A phenylalanine set in a proline-rich loop was the most distinctive residue of the site on the target, the CheW protein of Treponema. None of the binders described here was made or tested, and both their structures and their binding outcomes were computed.

Target sequence: MAEDWVEQIRECKIHKEDDASAEPSRTWLLFAINKRLFAVPSDEIKEILKDFEVFPVPFVPPYVKGVLNRYGDPYVVVDPALLLGEEEQNAALFVVLNDASNTCLKITDIQDFYSAPETNVVQFSETAMSDFFDGTLHADGREALVINIKSFFKKVGADFAVQ

Starting design, a 79-residue minibinder: GIEVLEENEDFILEAEVERRDGKVYITYTLTIYENGETKVYRDQQVYLDEEVTEDRLEQILEDALQSFEGLFFFYKLYN

Predicted starting complex, target first:
Amino acid sequence: MAEDWVEQIRECKIHKEDDASAEPSRTWLLFAINKRLFAVPSDEIKEILKDFEVFPVPFVPPYVKGVLNRYGDPYVVVDPALLLGEEEQNAALFVVLNDASNTCLKITDIQDFYSAPETNVVQFSETAMSDFFDGTLHADGREALVINIKSFFKKVGADFAVQ
Amino acid sequence: GIEVLEENEDFILEAEVERRDGKVYITYTLTIYENGETKVYRDQQVYLDEEVTEDRLEQILEDALQSFEGLFFFYKLYN
Repeated sequence: MAEDWVEQIRECKIHKEDDASAEPSRTWLLFAINKRLFAVPSDEIKEILKDFEVFPVPFVPPYVKGVLNRYGDPYVVVDPALLLGEEEQNAALFVVLNDASNTCLKITDIQDFYSAPETNVVQFSETAMSDFFDGTLHADGREALVINIKSFFKKVGADFAVQ
Repeated sequence: GIEVLEENEDFILEAEVERRDGKVYITYTLTIYENGETKVYRDQQVYLDEEVTEDRLEQILEDALQSFEGLFFFYKLYN
């Protein structure tokens, strides 16, 4: 039976609530883009799409690859690797975010679902990184950049139509 | 020639298609009306001539309009 990533995300949220006596925990989706590990809280993910066509659009920065059409609704496709000035990846997975922004992240592969208290995130302060990332999640000897979804897409709006 | 892809009270999106030197140049002009102000932006996409039949060109322009409508909605949310 093929595993449904949306269902897997829902199960993570349910199991988190079953652990009522522990310090509040959060589950992150860990994924790699090239050599760098990233994290997005699983409760900010709506679904994961595969093999959707991305349609290029004018007036966007290079890290916005375009738009994909999900059942009549356009979703903005962001490549975090390009946003960081790294090489473009050959990727076919899209992490659709669970907010009103109609946005998704282009990723190469899913690495893990990791649960830990939010204190496992070492927060960034006033750096260029703090504009796009909350900090570094420490996950069993791995370090992942935690994406600040709102800041990512605030930057996209600010860079729209700038040439 | 210049083609108006969409015009409404919020914006005008236009495209000019030029074929030269084995390439197709599509120059988009976006005019945005916001708070009594008018802002004009230009951008260009370039294709190899052999990649762009007339049917493909129509698809490119339609897809650009659809994608822009999604991005303009996003732009309005955050600006």

That phenylalanine was target Phe59, and in the starting model the binder's third and fourth strands met it with Tyr28, Leu30, Tyr41 and Asp43. The binder's helix lay across a mostly nonpolar target surface that included Val57, Val67, Val76, Phe153 and Phe160. Every substitution was made in the binder and compared with the baseline, the best design up to that point.

## Step 1: p.Tyr28Leu + p.Asn79Thr

Binder Tyr28, in the third strand, rested against target Pro58 and Phe59, while the binder's terminal Asn79 hydrogen-bonded to the backbone of target Gly157. With both substitutions in place, the binder was predicted to bind worse. It could not be placed reliably on the target. Leucine may have covered the loop less well than an aromatic ring, or threonine may have missed the hydrogen bond, but the effects were not separated.

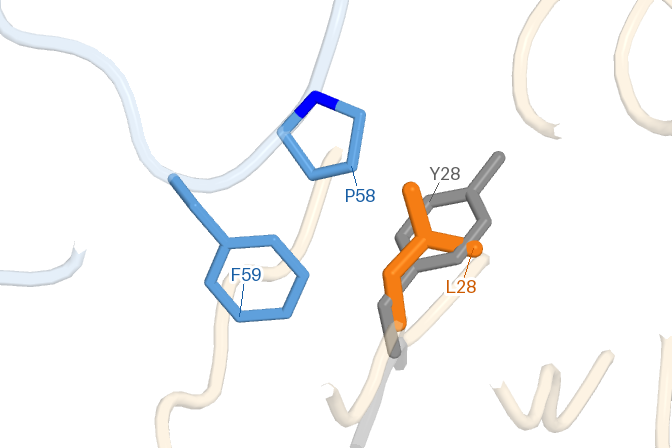
The p.Tyr28Leu substitution, with the variant laid onto the earlier pose, showing the old side chain in gray, the new one in orange, and target Pro58 and Phe59 in blue. In every panel, a dashed line is a polar contact in that particular model; only those that persist from model to model count as bonds in the text.

## Step 2: p.Phe73Ile

Phe73, on the binder's helix, only grazed target Ala100. With isoleucine there, predicted binding came out weaker than for the baseline, and the modelled complex was uncertain. So marginal a contact did not explain the loss, although a β-branched side chain may have suited the helix less well.

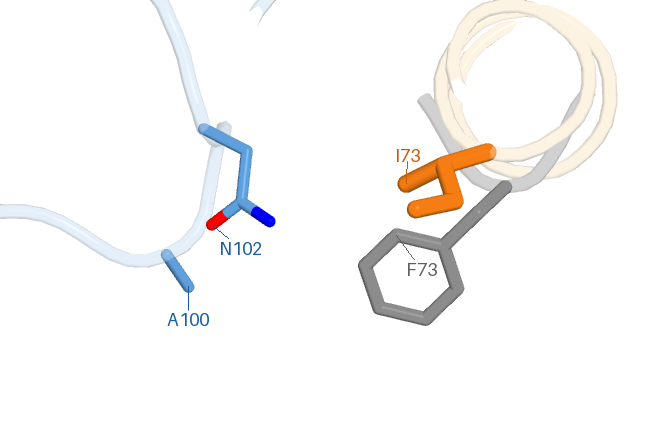
The p.Phe73Ile substitution beside target Ala100 and Asn102.

## Step 3: p.Tyr28Phe + p.Tyr78Phe

This pair removed the hydroxyls from binder Tyr28, which touched target Pro58 and Phe59, and binder Tyr78, which lay at the helix end against target Ser101, Phe153 and Lys154. The variant probably bound worse, according to the prediction. No dependable arrangement of the complex emerged. Since both rings remained, at least one hydroxyl may have mattered, though neither had shown a hydrogen bond to the target.

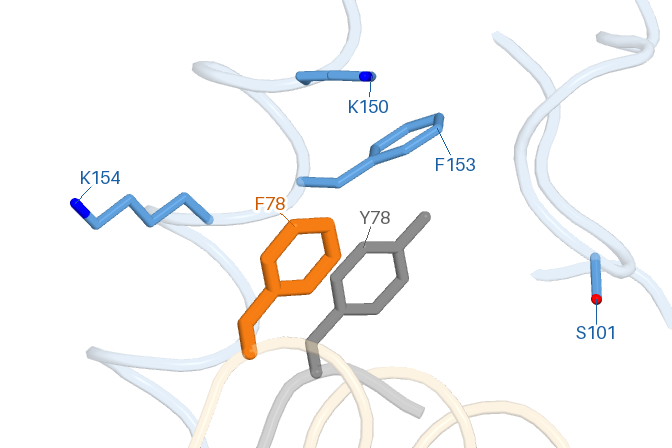
The p.Tyr78Phe substitution with target Ser101, Lys150, Phe153 and Lys154.

## Step 4: p.Asn79Gln

Binder Asn79, whose amide bonded to the backbone of target Gly157, was lengthened by a methylene. Taken on its own, the substitution appeared neutral for predicted binding and was not kept. Gln79 merely brushed Gly157, while binder Gln45 gained contact with target Pro56. The terminal hydrogen bond therefore seemed either minor or easily offset.

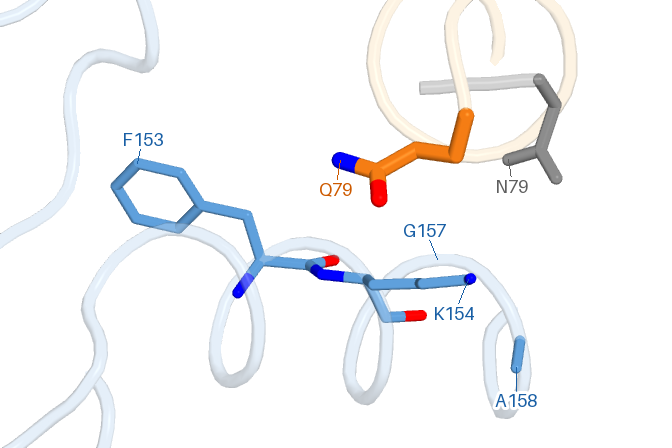
The p.Asn79Gln substitution near target Phe153, Lys154, Gly157 and Ala158.

## Step 5: p.Leu30Trp

Leu30, in the binder's third strand, touched both Phe59 and Phe160 of the target. With tryptophan in its place, the binder was expected to bind worse, and the starting design remained the baseline. The variant had no trustworthy placement. The indole was plausibly too bulky for the space beside those target rings.

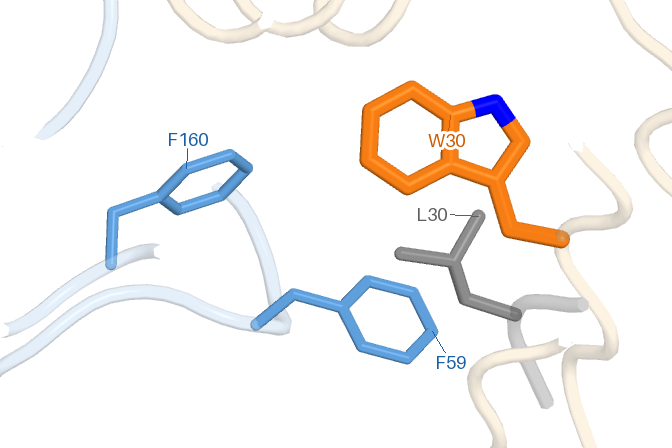
The p.Leu30Trp substitution with target Phe59 and Phe160.

## Step 6: p.Ala64Phe

Ala64, on the binder's helix, scarcely reached target Pro58. With phenylalanine, computed binding came out far stronger, and the variant became the baseline.

The new ring lay against target Val57 and Pro58. Binder Gln45 gained packing with target Pro56 and Pro58, and binder Arg56 formed a salt bridge with target Glu53, while binder Ser67 lost contact with target Val57 and Val67. The ring probably buried nonpolar loop surface that alanine had left uncovered in this design, though some of the gain may have come from the wider resettling of the binder.

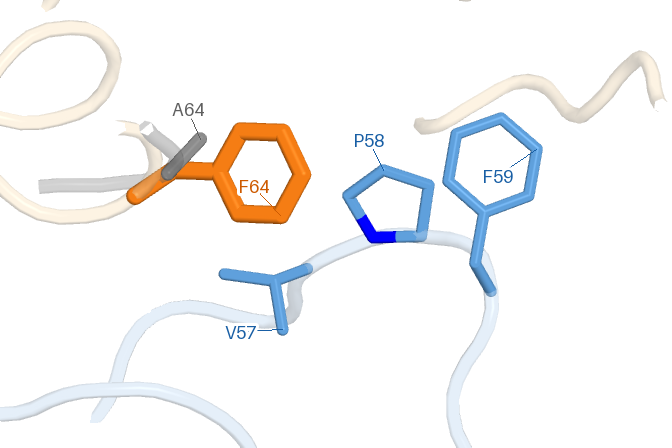
The p.Ala64Phe substitution with target Val57, Pro58 and Phe59, the old binder laid onto the new pose.

## Step 7: p.Gln45Leu

Gln45, in the binder's fourth strand, lay along target Pro56, Val57 and Pro58 and hydrogen-bonded to the Val57 backbone. The leucine variant was predicted to bind about equally and was set aside. Leucine kept the packing without the hydrogen bond, so its more hydrophobic surface may have made up the difference.

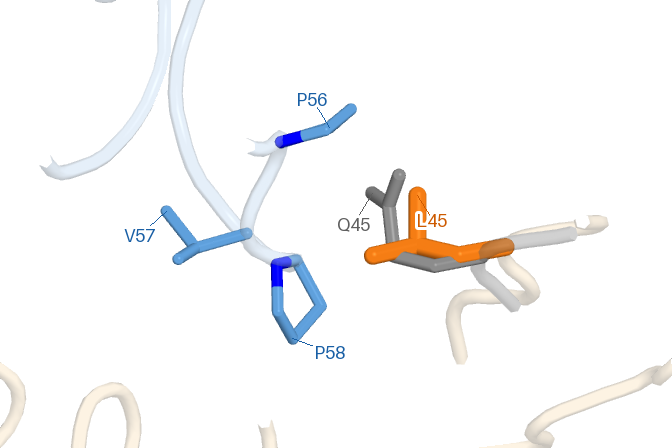
The p.Gln45Leu substitution alongside target Pro56, Val57 and Pro58.

## Step 8: p.Phe68Asn

Phe68, on the binder's helix, leaned on target Phe160. By itself, the change to asparagine appeared to disfavor predicted binding heavily. The binder's position on the target became uncertain. A small polar amide was probably a poor replacement for a ring that had buried hydrophobic surface at the center of the interface.

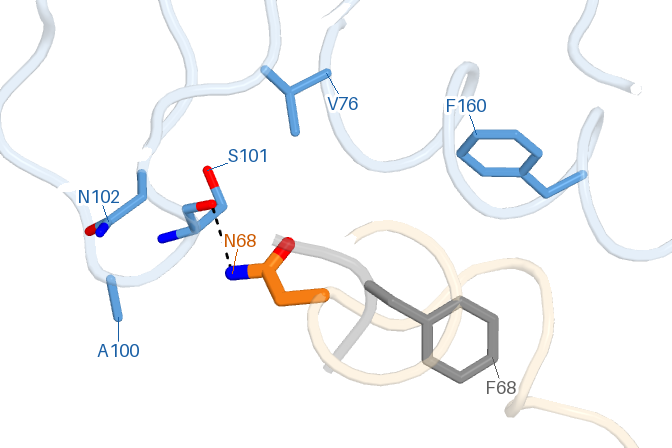
The p.Phe68Asn substitution with target Val76, Ala100, Ser101, Asn102 and Phe160.

## Step 9: p.Asp63Asn

Asp63, on the binder's helix, hydrogen-bonded to target Asn69 and also touched target Pro74. With asparagine in place, the binder was predicted to bind better, and the substitution joined p.Ala64Phe in the baseline.

Asn63 kept the bond to Asn69 and now packed against target Phe55, as did binder Gln59. Binder Ser67 regained target Val67. Binder Gln45 moved its hydrogen bond from the backbone of target Val57 to that of Pro56, giving up its packing on both. Removing the charge plausibly made this position cheaper to bury while preserving a polar partner for the target's asparagine.

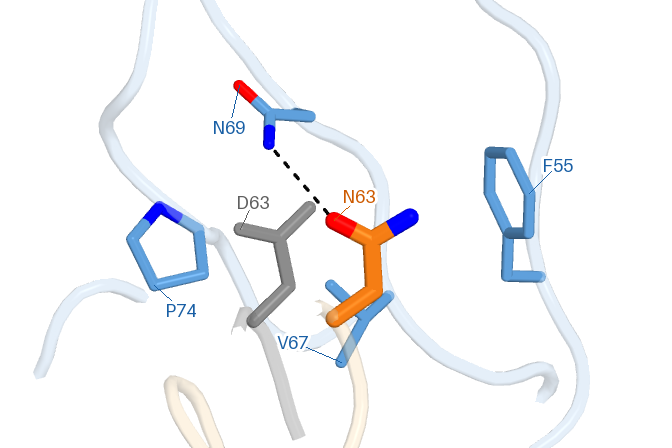
The p.Asp63Asn substitution among target Phe55, Val67, Asn69 and Pro74.

## Step 10: p.Leu30Tyr

Binder Leu30 still spanned target Phe59 and Phe160. With tyrosine, modelled binding came out far weaker than for the baseline. Tyr30 held Phe59 but lost Phe160, and among other shifts binder Phe64 lost target Phe59 and binder Tyr41 moved from target Ala161 to Gln163. Together with the tryptophan result, this suggested that large aromatic side chains fitted poorly where a compact leucine could reach both target rings.

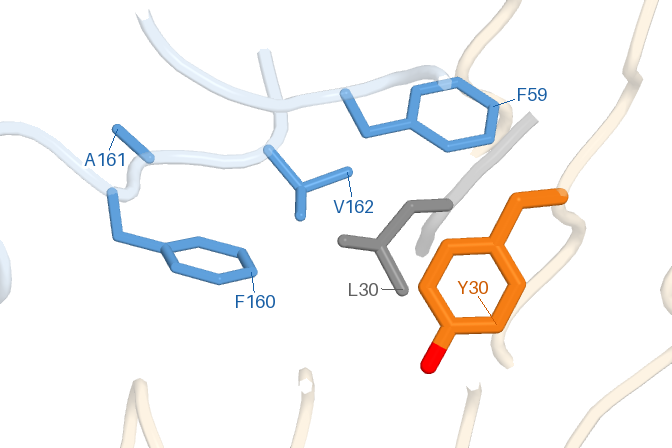
The p.Leu30Tyr substitution with target Phe59, Phe160, Ala161 and Val162.

## Step 11: p.Phe72Ile

Phe72, on the binder's helix, made only glancing contact with target Phe160. The isoleucine variant was predicted to bind far worse. Ile72 had no persistent target contact, and the losses spread: binder Leu30, Tyr41 and Gln66 came away from target Phe160, Ala161 and Pro74, respectively, although binder Gln45 regained contacts with the target loop. The phenylalanine may have braced the binder's helix against its strands, holding other side chains in position.

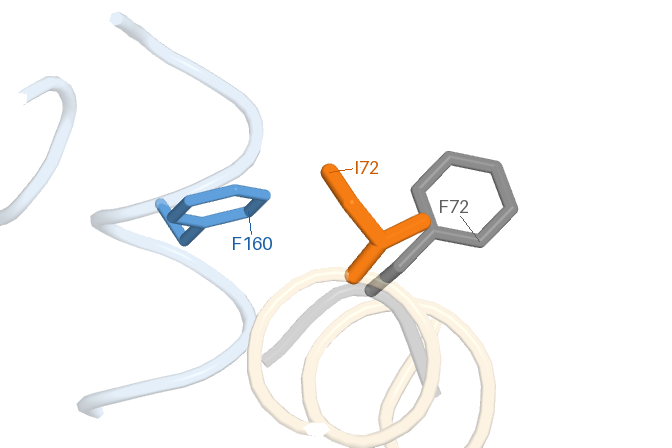
The p.Phe72Ile substitution near target Phe160.

## Step 12: p.Gly70Ile + p.Phe74Leu

On the binder's helix, Gly70 had no lasting target contact, and Phe74 rested on target Ser101 and Phe153. Taken together, the substitutions appeared to favor predicted binding, and both entered the baseline.

Ile70 reached target Pro74, Val76 and Asn102, while Leu74 settled on target Val156. Isoleucine plausibly filled a gap, and replacing glycine may also have steadied the helix. Neither substitution was tried alone, so the gain belonged to the pair.

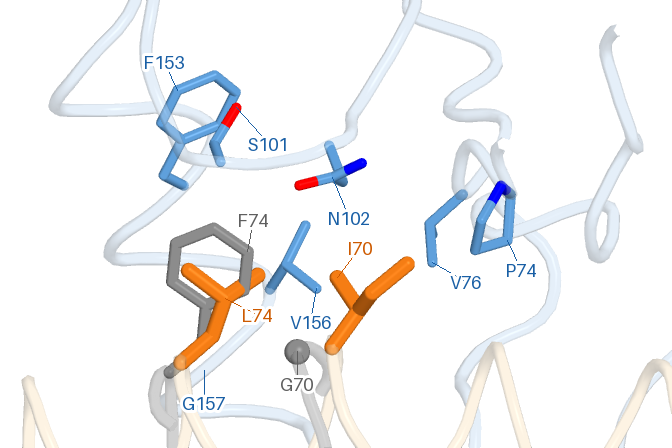
The p.Gly70Ile + p.Phe74Leu pair with target Pro74, Val76, Ser101, Asn102, Phe153, Val156 and Gly157.

## Step 13: p.Arg56Tyr + p.Phe64Ala

Arg56, early in the binder's helix, paired with target Glu53 and touched target Phe55, while binder Phe64 covered target Val57, Pro58 and Phe59. With both replaced, the binder was expected to bind about the same, and the baseline stood.

Tyr56 kept Phe55 without the salt bridge, and Ala64 touched only Pro58. Binder Ser67 and Phe72 gained packing on target Val57 and Phe160, respectively, while binder Ile60, Gln66 and Leu71 lost contacts. The result was surprising after the large gain in step 6. Either tyrosine compensated, or the substitutions adopted since then had made the ring at position 64 less necessary.

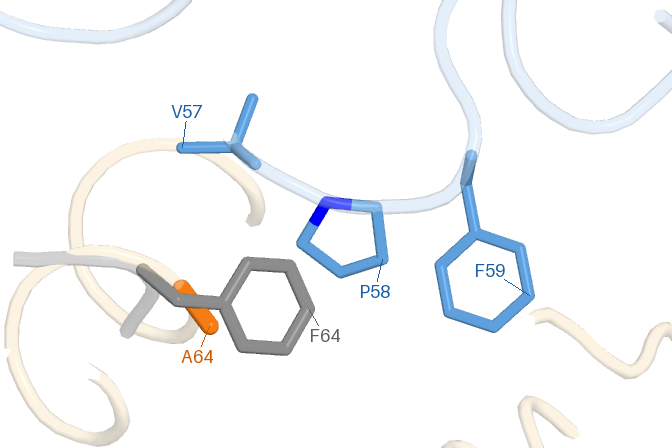
The p.Phe64Ala substitution facing target Val57, Pro58 and Phe59.

## Step 14: p.Arg56Lys

This substitution kept the positive charge of binder Arg56, the partner of target Glu53 and Phe55. With lysine, predicted binding came out about equal to the baseline, which was retained. Lys56 preserved the salt bridge but not the contact with Phe55, suggesting that this packing added little.

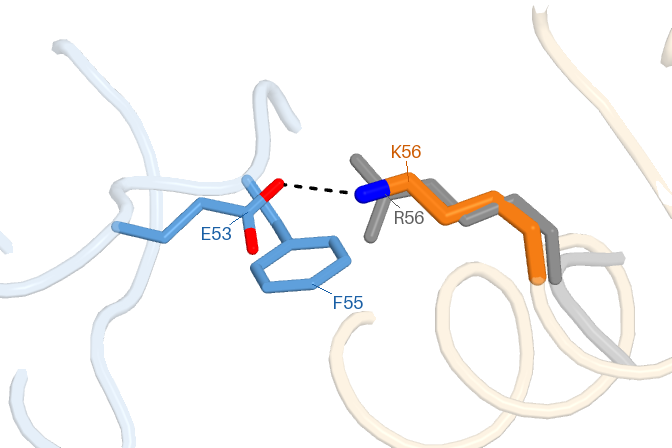
The p.Arg56Lys substitution with target Glu53 and Phe55.

## Step 15: p.Tyr41Lys

Tyr41, in the binder's fourth strand, touched target Phe59 and Ala161. The lysine variant bound about equally in the prediction and was not adopted. Lys41 kept those contacts and also reached target Gln163. Its long aliphatic stem apparently stood in for the ring.

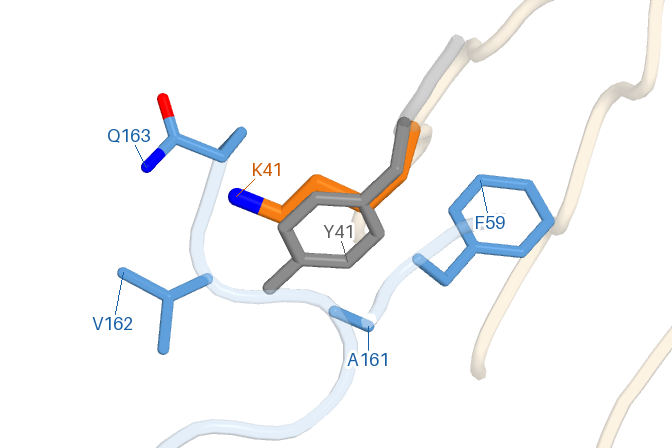
The p.Tyr41Lys substitution beside target Phe59, Ala161, Val162 and Gln163.

## Step 16: p.Arg56Tyr

Binder Arg56, salt-bridged to target Glu53 and lying against target Phe55, was changed to tyrosine with binder Phe64 left intact. On its own, the substitution appeared neutral for computed binding, and arginine stayed.

Tyr56 hydrogen-bonded to Glu53 and kept Phe55, while binder Tyr41 gained a bond to the backbone of target Ala161 and contact with target Gln163. The salt bridge thus seemed replaceable. Because tyrosine brought no clear gain alone, it was less likely to have masked a large loss in step 13.

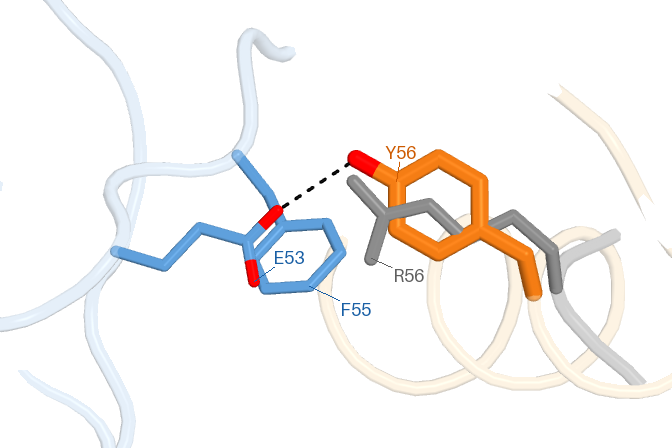
The p.Arg56Tyr substitution with target Glu53 and Phe55.

## Step 17: p.Gln45Phe + p.Tyr78Gln

Binder Gln45 hydrogen-bonded to the backbone of target Pro56, and binder Tyr78 lay against target Phe153 and Lys154. With both substitutions in place, the binder was predicted to bind about the same, and neither was kept.

Phe45 spread over target Pro56, Val57 and Pro58, and Gln78 touched target Lys154, Gly157 and Ala158. Binder Tyr41 also gained a hydrogen bond to the backbone of target Ala161. Both positions may have been tolerant, or a gain at one may have cancelled a loss at the other.

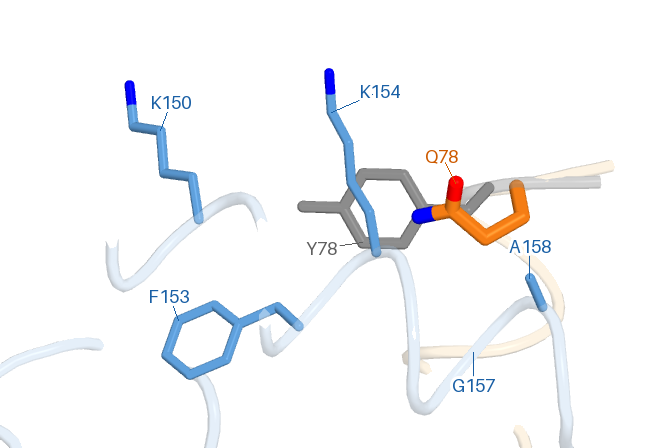
The p.Tyr78Gln substitution with target Lys150, Phe153, Lys154, Gly157 and Ala158.

## The resulting design

The best design was the baseline from step 12, carrying p.Asp63Asn + p.Ala64Phe + p.Gly70Ile + p.Phe74Leu. It was predicted to bind far better than the starting design, and its interface was modelled with confidence.

Final sequence: GIEVLEENEDFILEAEVERRDGKVYITYTLTIYENGETKVYRDQQVYLDEEVTEDRLEQILENFLQSFEILFFLYKLYN

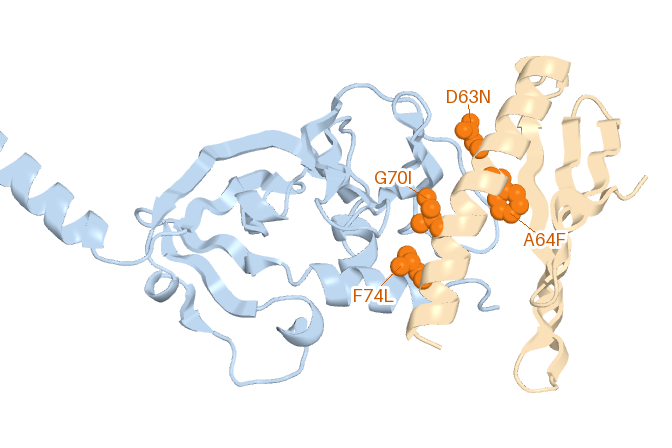
The whole final complex, with the target in pale blue, the binder in pale orange and the side chains that differ from the start as orange spheres.

## What the target wanted from a binder

The predictions favored a closely fitted hydrophobic core around target Phe59 and Phe160. On the binder, this meant a compact leucine at 30 and a phenylalanine at 68, with Tyr28, Asp43, Leu71 and Tyr75 supplying surrounding contacts whose individual worth was not isolated. Phenylalanine was also preferred to isoleucine at binder positions 72 and 73, despite little direct contact.

Along the binder's helix, the predictions favored a neutral amide at 63 near target Phe55 and Asn69, and isoleucine at 70 together with leucine at 74, facing target Val76 and Val156. Phenylalanine at binder position 64, against target Val57 and Pro58, gave the largest predicted gain, although it seemed dispensable in the later design.

Other binder positions left more freedom. Position 41 accepted lysine, 45 accepted leucine, 56 accepted lysine or tyrosine opposite target Glu53, and 79 accepted glutamine. The predictions argued against large aromatics at 30, a small polar residue at 68 and isoleucine at 72 or 73. They also counselled caution with binder Tyr28, since both paired substitutions that replaced it fared worse.